The target is a bacterial plasmid stabilization system protein.

Target sequence: MARVEFLPSVNEDLRRIIGHLEQHEAAHIQERLGEIVSASDVLTNNPLIGRLTHNDLRELVIGQGARGYIALYQYVTALDTVFVLAIRAQRETGYARDA

Starting minibinder: MTPEEKYEELKEMLEYNREMIENAKTVKELYYFLVGMNQFDYWYNEFKEDVEEAGISLDELDKISKELMKKFEKAKKEIEKEEAKKQ

The predicted pose of the binder on its target:
């Protein structure tokens, strides 16, 4: 089983996601957070499940339809570790970025 | 990505998902297949317009997707039966 680590930048992503949920979907916050937590379990057992993109980065789609999220991650085989670099809502066009 | 590369990625996702079904030994492992199909469904919808505009048919992938869902239902029943016997 791979280890899953969330980089510090993900904390800002989660705060943004939670803030949006509090304003628009307050009754569904636990369900949405549960989906994100469940993604950690998926990556632990299936680190290659996400679509491979550039620079050995992968994207995992979380949830169904337009209300879900996408996690950007990298699996480092030598460490047997998944590093989650960013999470965005599927309705967003990119990750929080100044890179 | 070219439309051809997008089509090939969708095909590779289905092959990954097929392997998950074929290698699954528990109901939990079989449910990872559903996560894999969610990946395919999302990117299929994202890539569909570009792939079709290039003249590439998605009919083969649609057929495979339906076949895999039938395999999932069959495998789920078989694994649940096997797990009940071991309990």

All structures and outcomes here are computed rather than measured, with each predicted complex scored at its interface.

## Step 1: E9D, Y32F, G36I

Binder Glu9 forms a salt bridge with target Arg51, and binder Gly36 grazes target Ile49. Binder Tyr32 hydrogen-bonds to the target's Asp41 and Asn45 while resting against Val42, Asn45 and Asn46. The variant scores far below the starting design, and its position on the target is uncertain. A shorter acid, a missing hydroxyl or crowding at the former glycine could each be responsible.

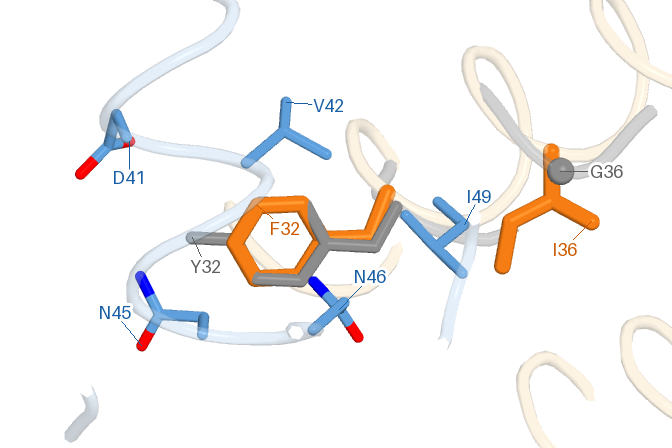
Y32F and G36I near target Asp41, Asn45 and Ile49, with old side chains gray, new ones orange and target residues blue. Here and below, any dashes link polar atoms that lie close in one sampled model; some don't hold up in repeat predictions, and the text doesn't count them.

## Step 2: Y16L, Y32R

Binder Tyr16, on the first helix, covers target Leu48 and Ile49. Binder Tyr32, on the second, lies over target Val42 and its polar neighbors. Replacing both is expected to reduce affinity sharply. No reliable complex emerges, so arginine's potential to pair with target Asp41 apparently does not make up for losing both rings.

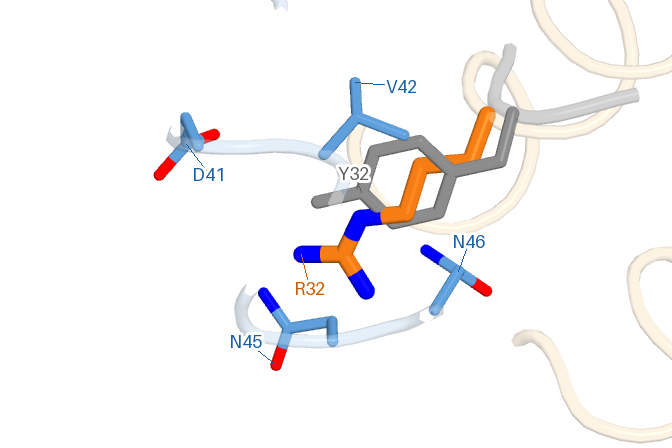
Y32R beside target Asp41, Val42, Asn45 and Asn46.

## Step 3: N23K, Y32H, W43D

In the binder, Asn23 has no stable target contact, Tyr32 bonds to target Asp41 and Asn45, and Trp43 leans on target Arg51 and Glu59. This combination scores far below the start, with no dependable placement. Aspartate removes a broad ring and may be repelled by target Glu59, though its effect is not isolated.

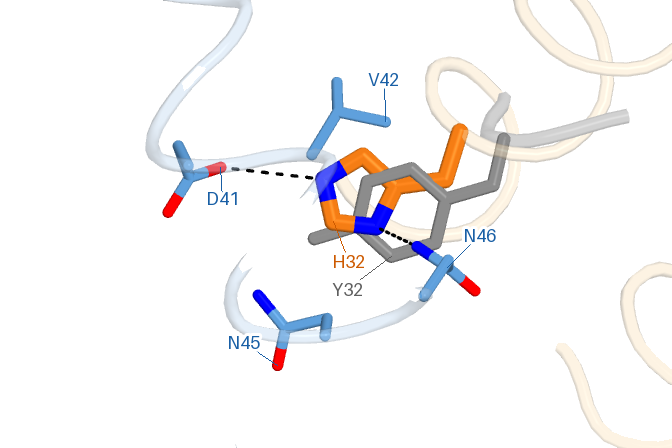
Y32H with target Asp41, Val42, Asn45 and Asn46.

## Step 4: M1W, Y32L

The binder's terminal Met1 only brushes target Arg51, whereas its Tyr32 both packs and hydrogen-bonds around target Asn45. A large reduction in affinity is expected, and the binding geometry is unresolved. Leucine is the likelier cause, since its side chain offers polar neighbors no hydrogen bond.

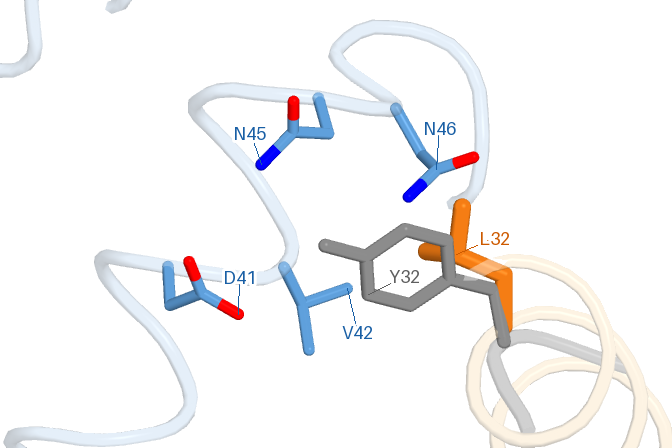
Y32L overlaid on the earlier design's pose, near target Asp41, Val42 and Asn45.

## Step 5: Y32Q, Q39I

Binder Tyr32 sits against target Val42, Asn45 and Asn46. Binder Gln39 contacts target Leu60 and Val61, hydrogen-bonding to the latter's backbone. The pair scores far below the start and yields no trustworthy arrangement. The losses may compound, as glutamine lacks tyrosine's flat face and isoleucine lacks glutamine's amide.

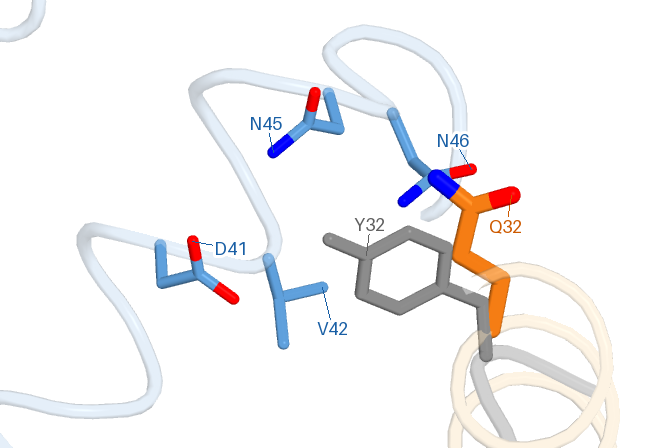
Y32Q overlaid on the earlier design's pose, near target Val42, Asn45 and Asn46.

## Step 6: Y16S, V35F, N38H

Binder Tyr16 covers target Leu48 and Ile49, binder Val35 meets target Val42 and Ile49, and binder Asn38 bonds to the backbone of target Gly63. The result scores below the start.

Phe35 reaches additionally to target Ala39 and Leu60, and His38 keeps the backbone bond while adding target Gln64. However, Ser16 makes no lasting contact, and binder Glu9 loses its salt bridge. Uncovering the target's hydrophobic pair probably outweighs the added packing.

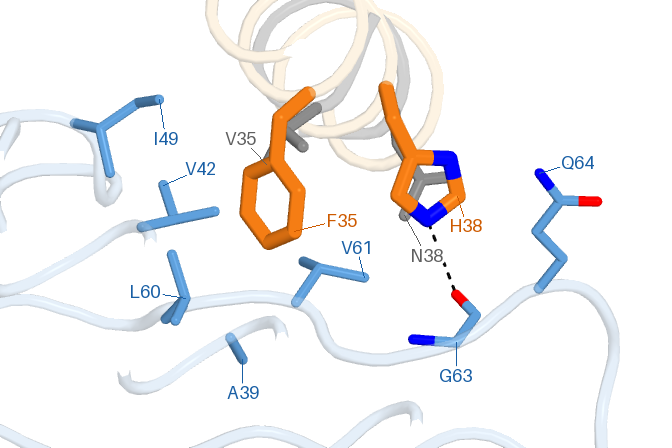
V35F and N38H among target Ala39, Val42, Ile49, Leu60, Gly63 and Gln64.

## Step 7: V35F, N38K

Binder Val35, against target Val42 and Ile49, changes again with binder Asn38, the partner of target Gly63. The variant scores about level with the start, which remains the best design so far.

Phe35 again spreads onto target Ala39 and Leu60, but Lys38 merely skims target Gln64, and binder Tyr32 loses its bond to target Asp41. Gains and losses may cancel. The comparison casts suspicion on Y16S in step 6, although position 38 also differs.

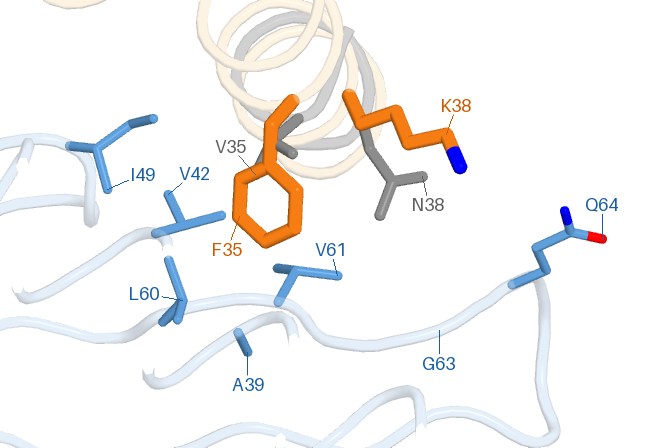
V35F and N38K among target Ala39, Val42, Leu60, Gly63 and Gln64.

## Step 8: M20I, V35M

Binder Met20 and Val35 both rest on target Ile49, and Val35 also meets target Val42. These mutations are expected to enhance affinity, and both are carried forward.

The new contacts are light: Ile20 with target Asn46 and Ile49, Met35 with target Val42, Ile49 and Val61. Elsewhere, binder Tyr16 gains packing against target Asn46, and binder Glu9 trades its salt bridge for packing and a backbone hydrogen bond at target Leu52. The benefit may come from a subtle resettling of the first helix.

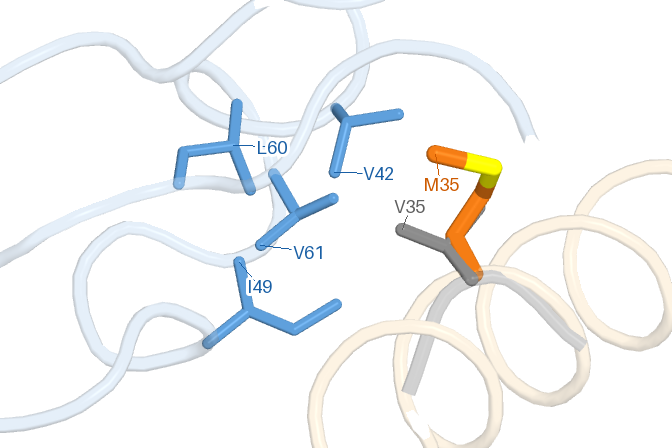
V35M beside target Val42, Ile49, Leu60 and Val61.

## Step 9: Y16A, Q39E

Binder Tyr16 now spans target Asn46, Leu48 and Ile49 and bonds to the Leu48 backbone, while binder Gln39 bonds to the backbone of target Val61. The variant scores far below the best design so far and cannot be placed reliably. Alanine gives up the ring, and charged glutamate cannot donate a hydrogen bond as glutamine can. Either could explain the loss.

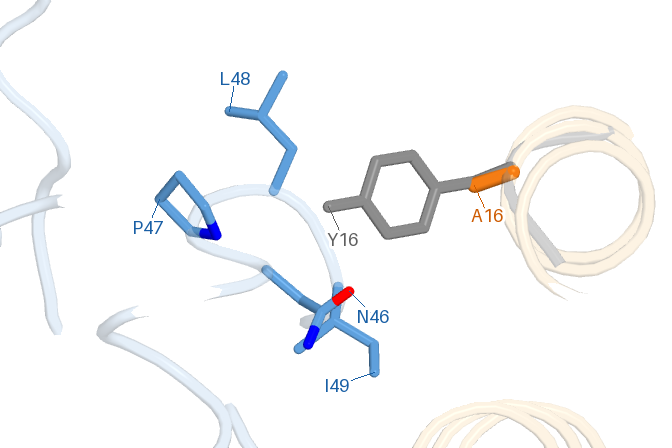
Y16A overlaid on the earlier design's pose, near target Asn46, Leu48 and Ile49.

## Step 10: M1Q, E9Y, Y42Q

Binder Met1 lightly touches target Arg51 and Leu52, where binder Glu9 packs and makes its backbone bond. Binder Tyr42 lies across target Val61, Ile70 and Gln90. Together the mutations are expected to reduce affinity greatly. With no credible complex to inspect, excess bulk at position 9 and lost aromatic packing at 42 remain guesses.

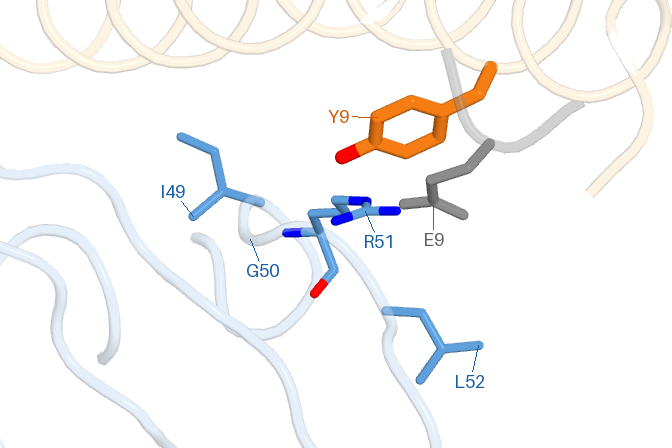
E9Y near target Ile49, Gly50, Arg51 and Leu52.

## Step 11: Y32T, Y42S, F47Q

Three binder rings are replaced: Tyr32 at target Asp41, Val42, Asn45 and Asn46, Tyr42 at target Val61, Ile70 and Gln90, and Phe47 at target Arg51. This scores far below the best design so far.

Thr32 retains only target Asn46, Ser42 scarcely reaches target Val61, and Gln47 has no steady partner. Binder Glu9 and Tyr16 also lose their backbone bonds, suggesting that the smaller polar side chains loosen the wider interface.

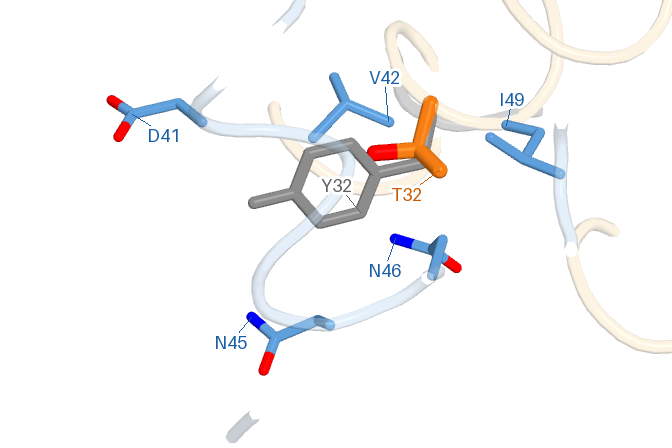
Y32T beside target Asp41, Val42, Asn45 and Asn46.

## Step 12: Y32F, M35S, N45D

Binder Tyr32 bonds to target Asp41 and Asn45, and binder Met35 brushes target Val42, Ile49 and Val61. The binder's own Asn45 has no stable target contact. The expected reduction in affinity is large.

Phe32 preserves the packing without the hydrogen bonds, Ser35 meets only target Val42, and Asp45 stays unengaged. Binder Glu9 releases target Leu52, and binder Tyr16 leaves target Asn46. Those contacts arrived in step 8, so Met35 may help sustain them.

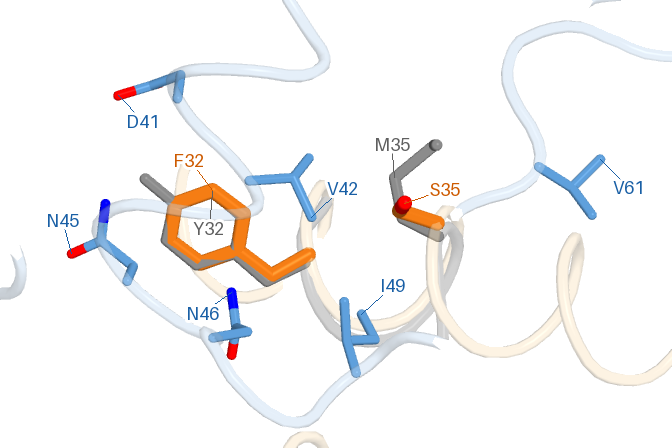
Y32F and M35S among target Asp41, Val42, Asn45, Ile49 and Val61.

## Step 13: N38Q, Y42F, S65A

Binder Asn38 bonds to the target Gly63 backbone, and binder Tyr42 covers target Val61, Ile70 and Gln90. Ser65, on the binder's third helix, has no steady target contact. The variant scores above the best design so far and replaces it.

Gln38 and Phe42 keep the same partners, Ala65 gains none, and binder Tyr31 eases off target Val42. The hydroxyl at binder position 42 appears dispensable, but the contacts do not explain the gain.

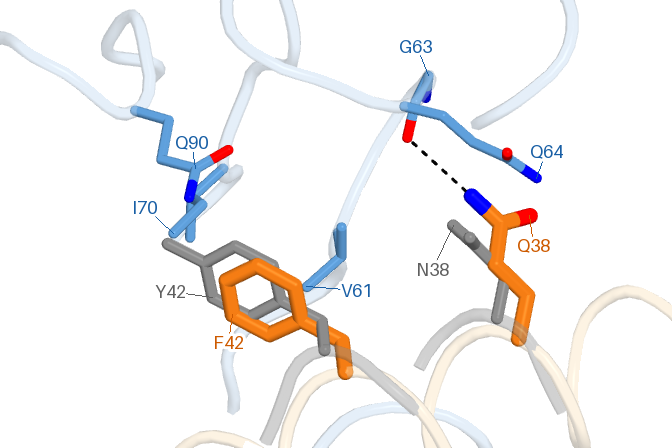
Y42F and N38Q with target Val61, Gly63, Ile70 and Gln90.

## Step 14: Y16V, G36M

Binder Tyr16 lies over target Asn46, Leu48 and Ile49, while binder Gly36 just meets that same Ile49. These mutations are expected to reduce affinity severely, and no convincing binding mode is found. Valine lacks tyrosine's reach and hydroxyl, and methionine may obstruct a close approach that glycine allows.

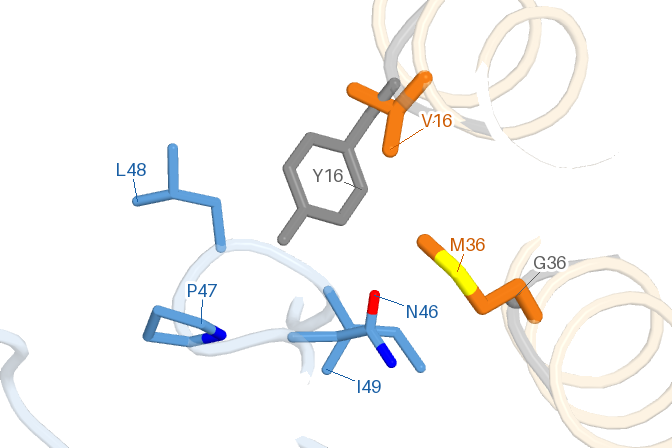
Y16V and G36M near target Asn46, Pro47, Leu48 and Ile49.

## Step 15: M1Q, Q38Y

Binder Met1 skims target Arg51, Leu52 and His54, and binder Gln38 bonds to the target Gly63 backbone. The pair scores far below the best design so far.

Tyr38 keeps that bond and rests on target Val61 and Gly63, while Gln1 hydrogen-bonds to target Arg51. Binder Glu9 regains its salt bridge but loses its packing and its bond to target Leu52. This reverses the trade in step 8 and may account for some of the drop.

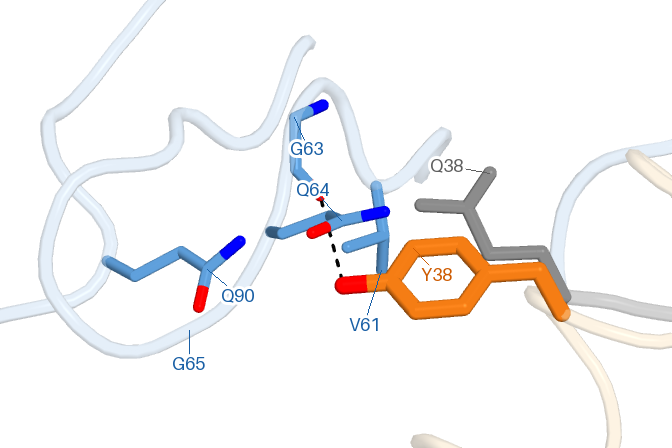
Q38Y beside target Val61, Gly63 and Gln64.

## Step 16: L30A, Y31E

Binder Leu30 has no persistent target contact, and binder Tyr31 only grazes target Val42. Changing both is expected to enhance affinity, and this becomes the best design so far. Neither Ala30 nor Glu31 engages the target steadily, but binder Met35 now settles against target Val42. The gain may be indirect, with removal of a nearby ring letting methionine fit better.

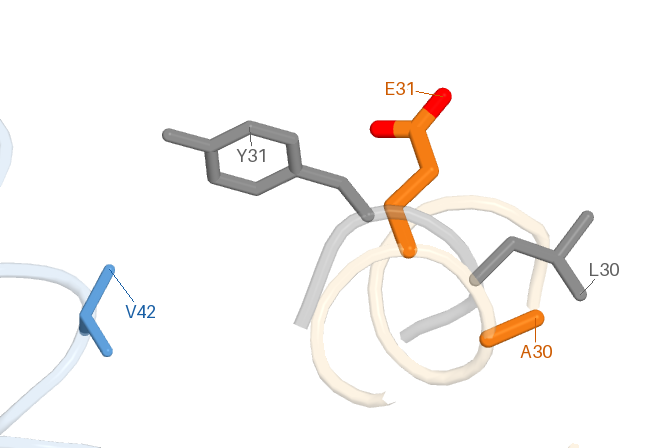
Y31E and L30A shown with target Val42.

## Step 17: Y16H, Y32F

Both binder tyrosines combine packing with hydrogen bonds, Tyr16 to the backbone of target Leu48 and Tyr32 to target Asp41 and Asn45. The variant scores below the best design so far.

His16 still covers target Leu48 and Ile49 but leaves Asn46, and Phe32 lies against target Asp41, Val42, Asn45 and Asn46. Much of the packing survives while the hydrogen bonds vanish, suggesting that one or both hydroxyls matter.

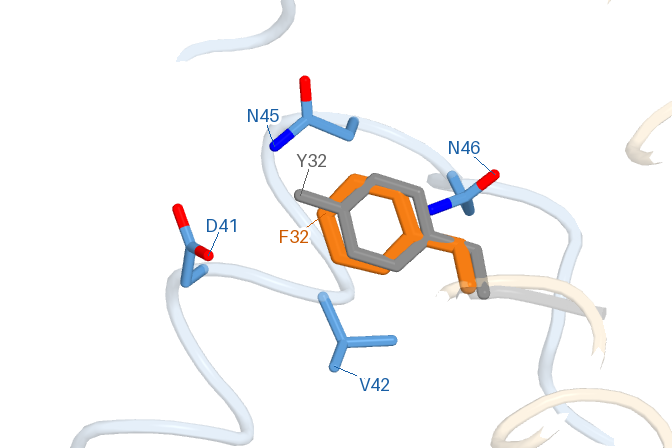
Y32F against target Asp41, Val42, Asn45 and Asn46.

## Step 18: M1F, F47Y

Binder Met1 brushes target Arg51 and Leu52, and binder Phe47 rests against that arginine. The mutations are expected to reduce affinity and are not kept. Phe1 lies on target Thr53 and His54, and Tyr47 keeps its packing while adding a hydrogen bond to target Arg51. These added contacts leave the loss unexplained.

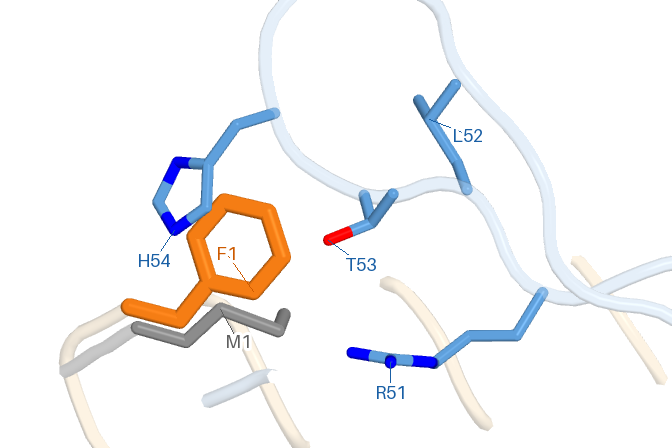
M1F near target Arg51, Leu52, Thr53 and His54.

## The final design and what the target wants

The best design overall comes from step 16. It carries M20I, L30A, Y31E, V35M, N38Q, Y42F and S65A, scores far above the start, and has a confidently predicted interface.

Final sequence: MTPEEKYEELKEMLEYNREIIENAKTVKEAEYFLMGMQQFDFWYNEFKEDVEEAGISLDELDKIAKELMKKFEKAKKEIEKEEAKKQ

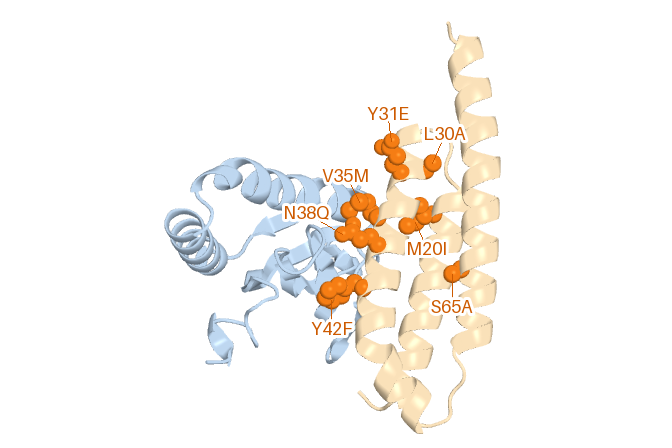
The final complex, with the target pale blue, the binder pale orange and side chains that differ from the start as orange spheres.

The predictions favor tyrosine at binder positions 16 and 32, where the target mixes hydrophobic side chains with hydrogen-bond partners around Leu48 and Val42. Every variant replacing either scores lower, although neither is ever changed alone. They also favor polar side chains that reach the target's backbone: binder Glu9 to target Leu52, binder Gln39 to target Val61, and binder Gln38 to target Gly63.

Nonpolar and aromatic side chains supply most of the remaining interface. Binder Ile20 and Met35 meet target Ile49 and Val42, respectively, and binder Phe42 and Trp43 cover target Val61 and Ile70. Binder Met13, Trp43 and Phe47 gather around target Arg51, while binder Lys28 offers a positive charge to target Asp41.

The predictions disfavor combinations that swap the interface rings for small or polar residues, or put bulk at binder Gly36. They do not reliably reward extra contacts from larger groups at binder positions 1, 38 or 47. They favor modest adjustments that keep the aromatic packing and backbone hydrogen bonds intact.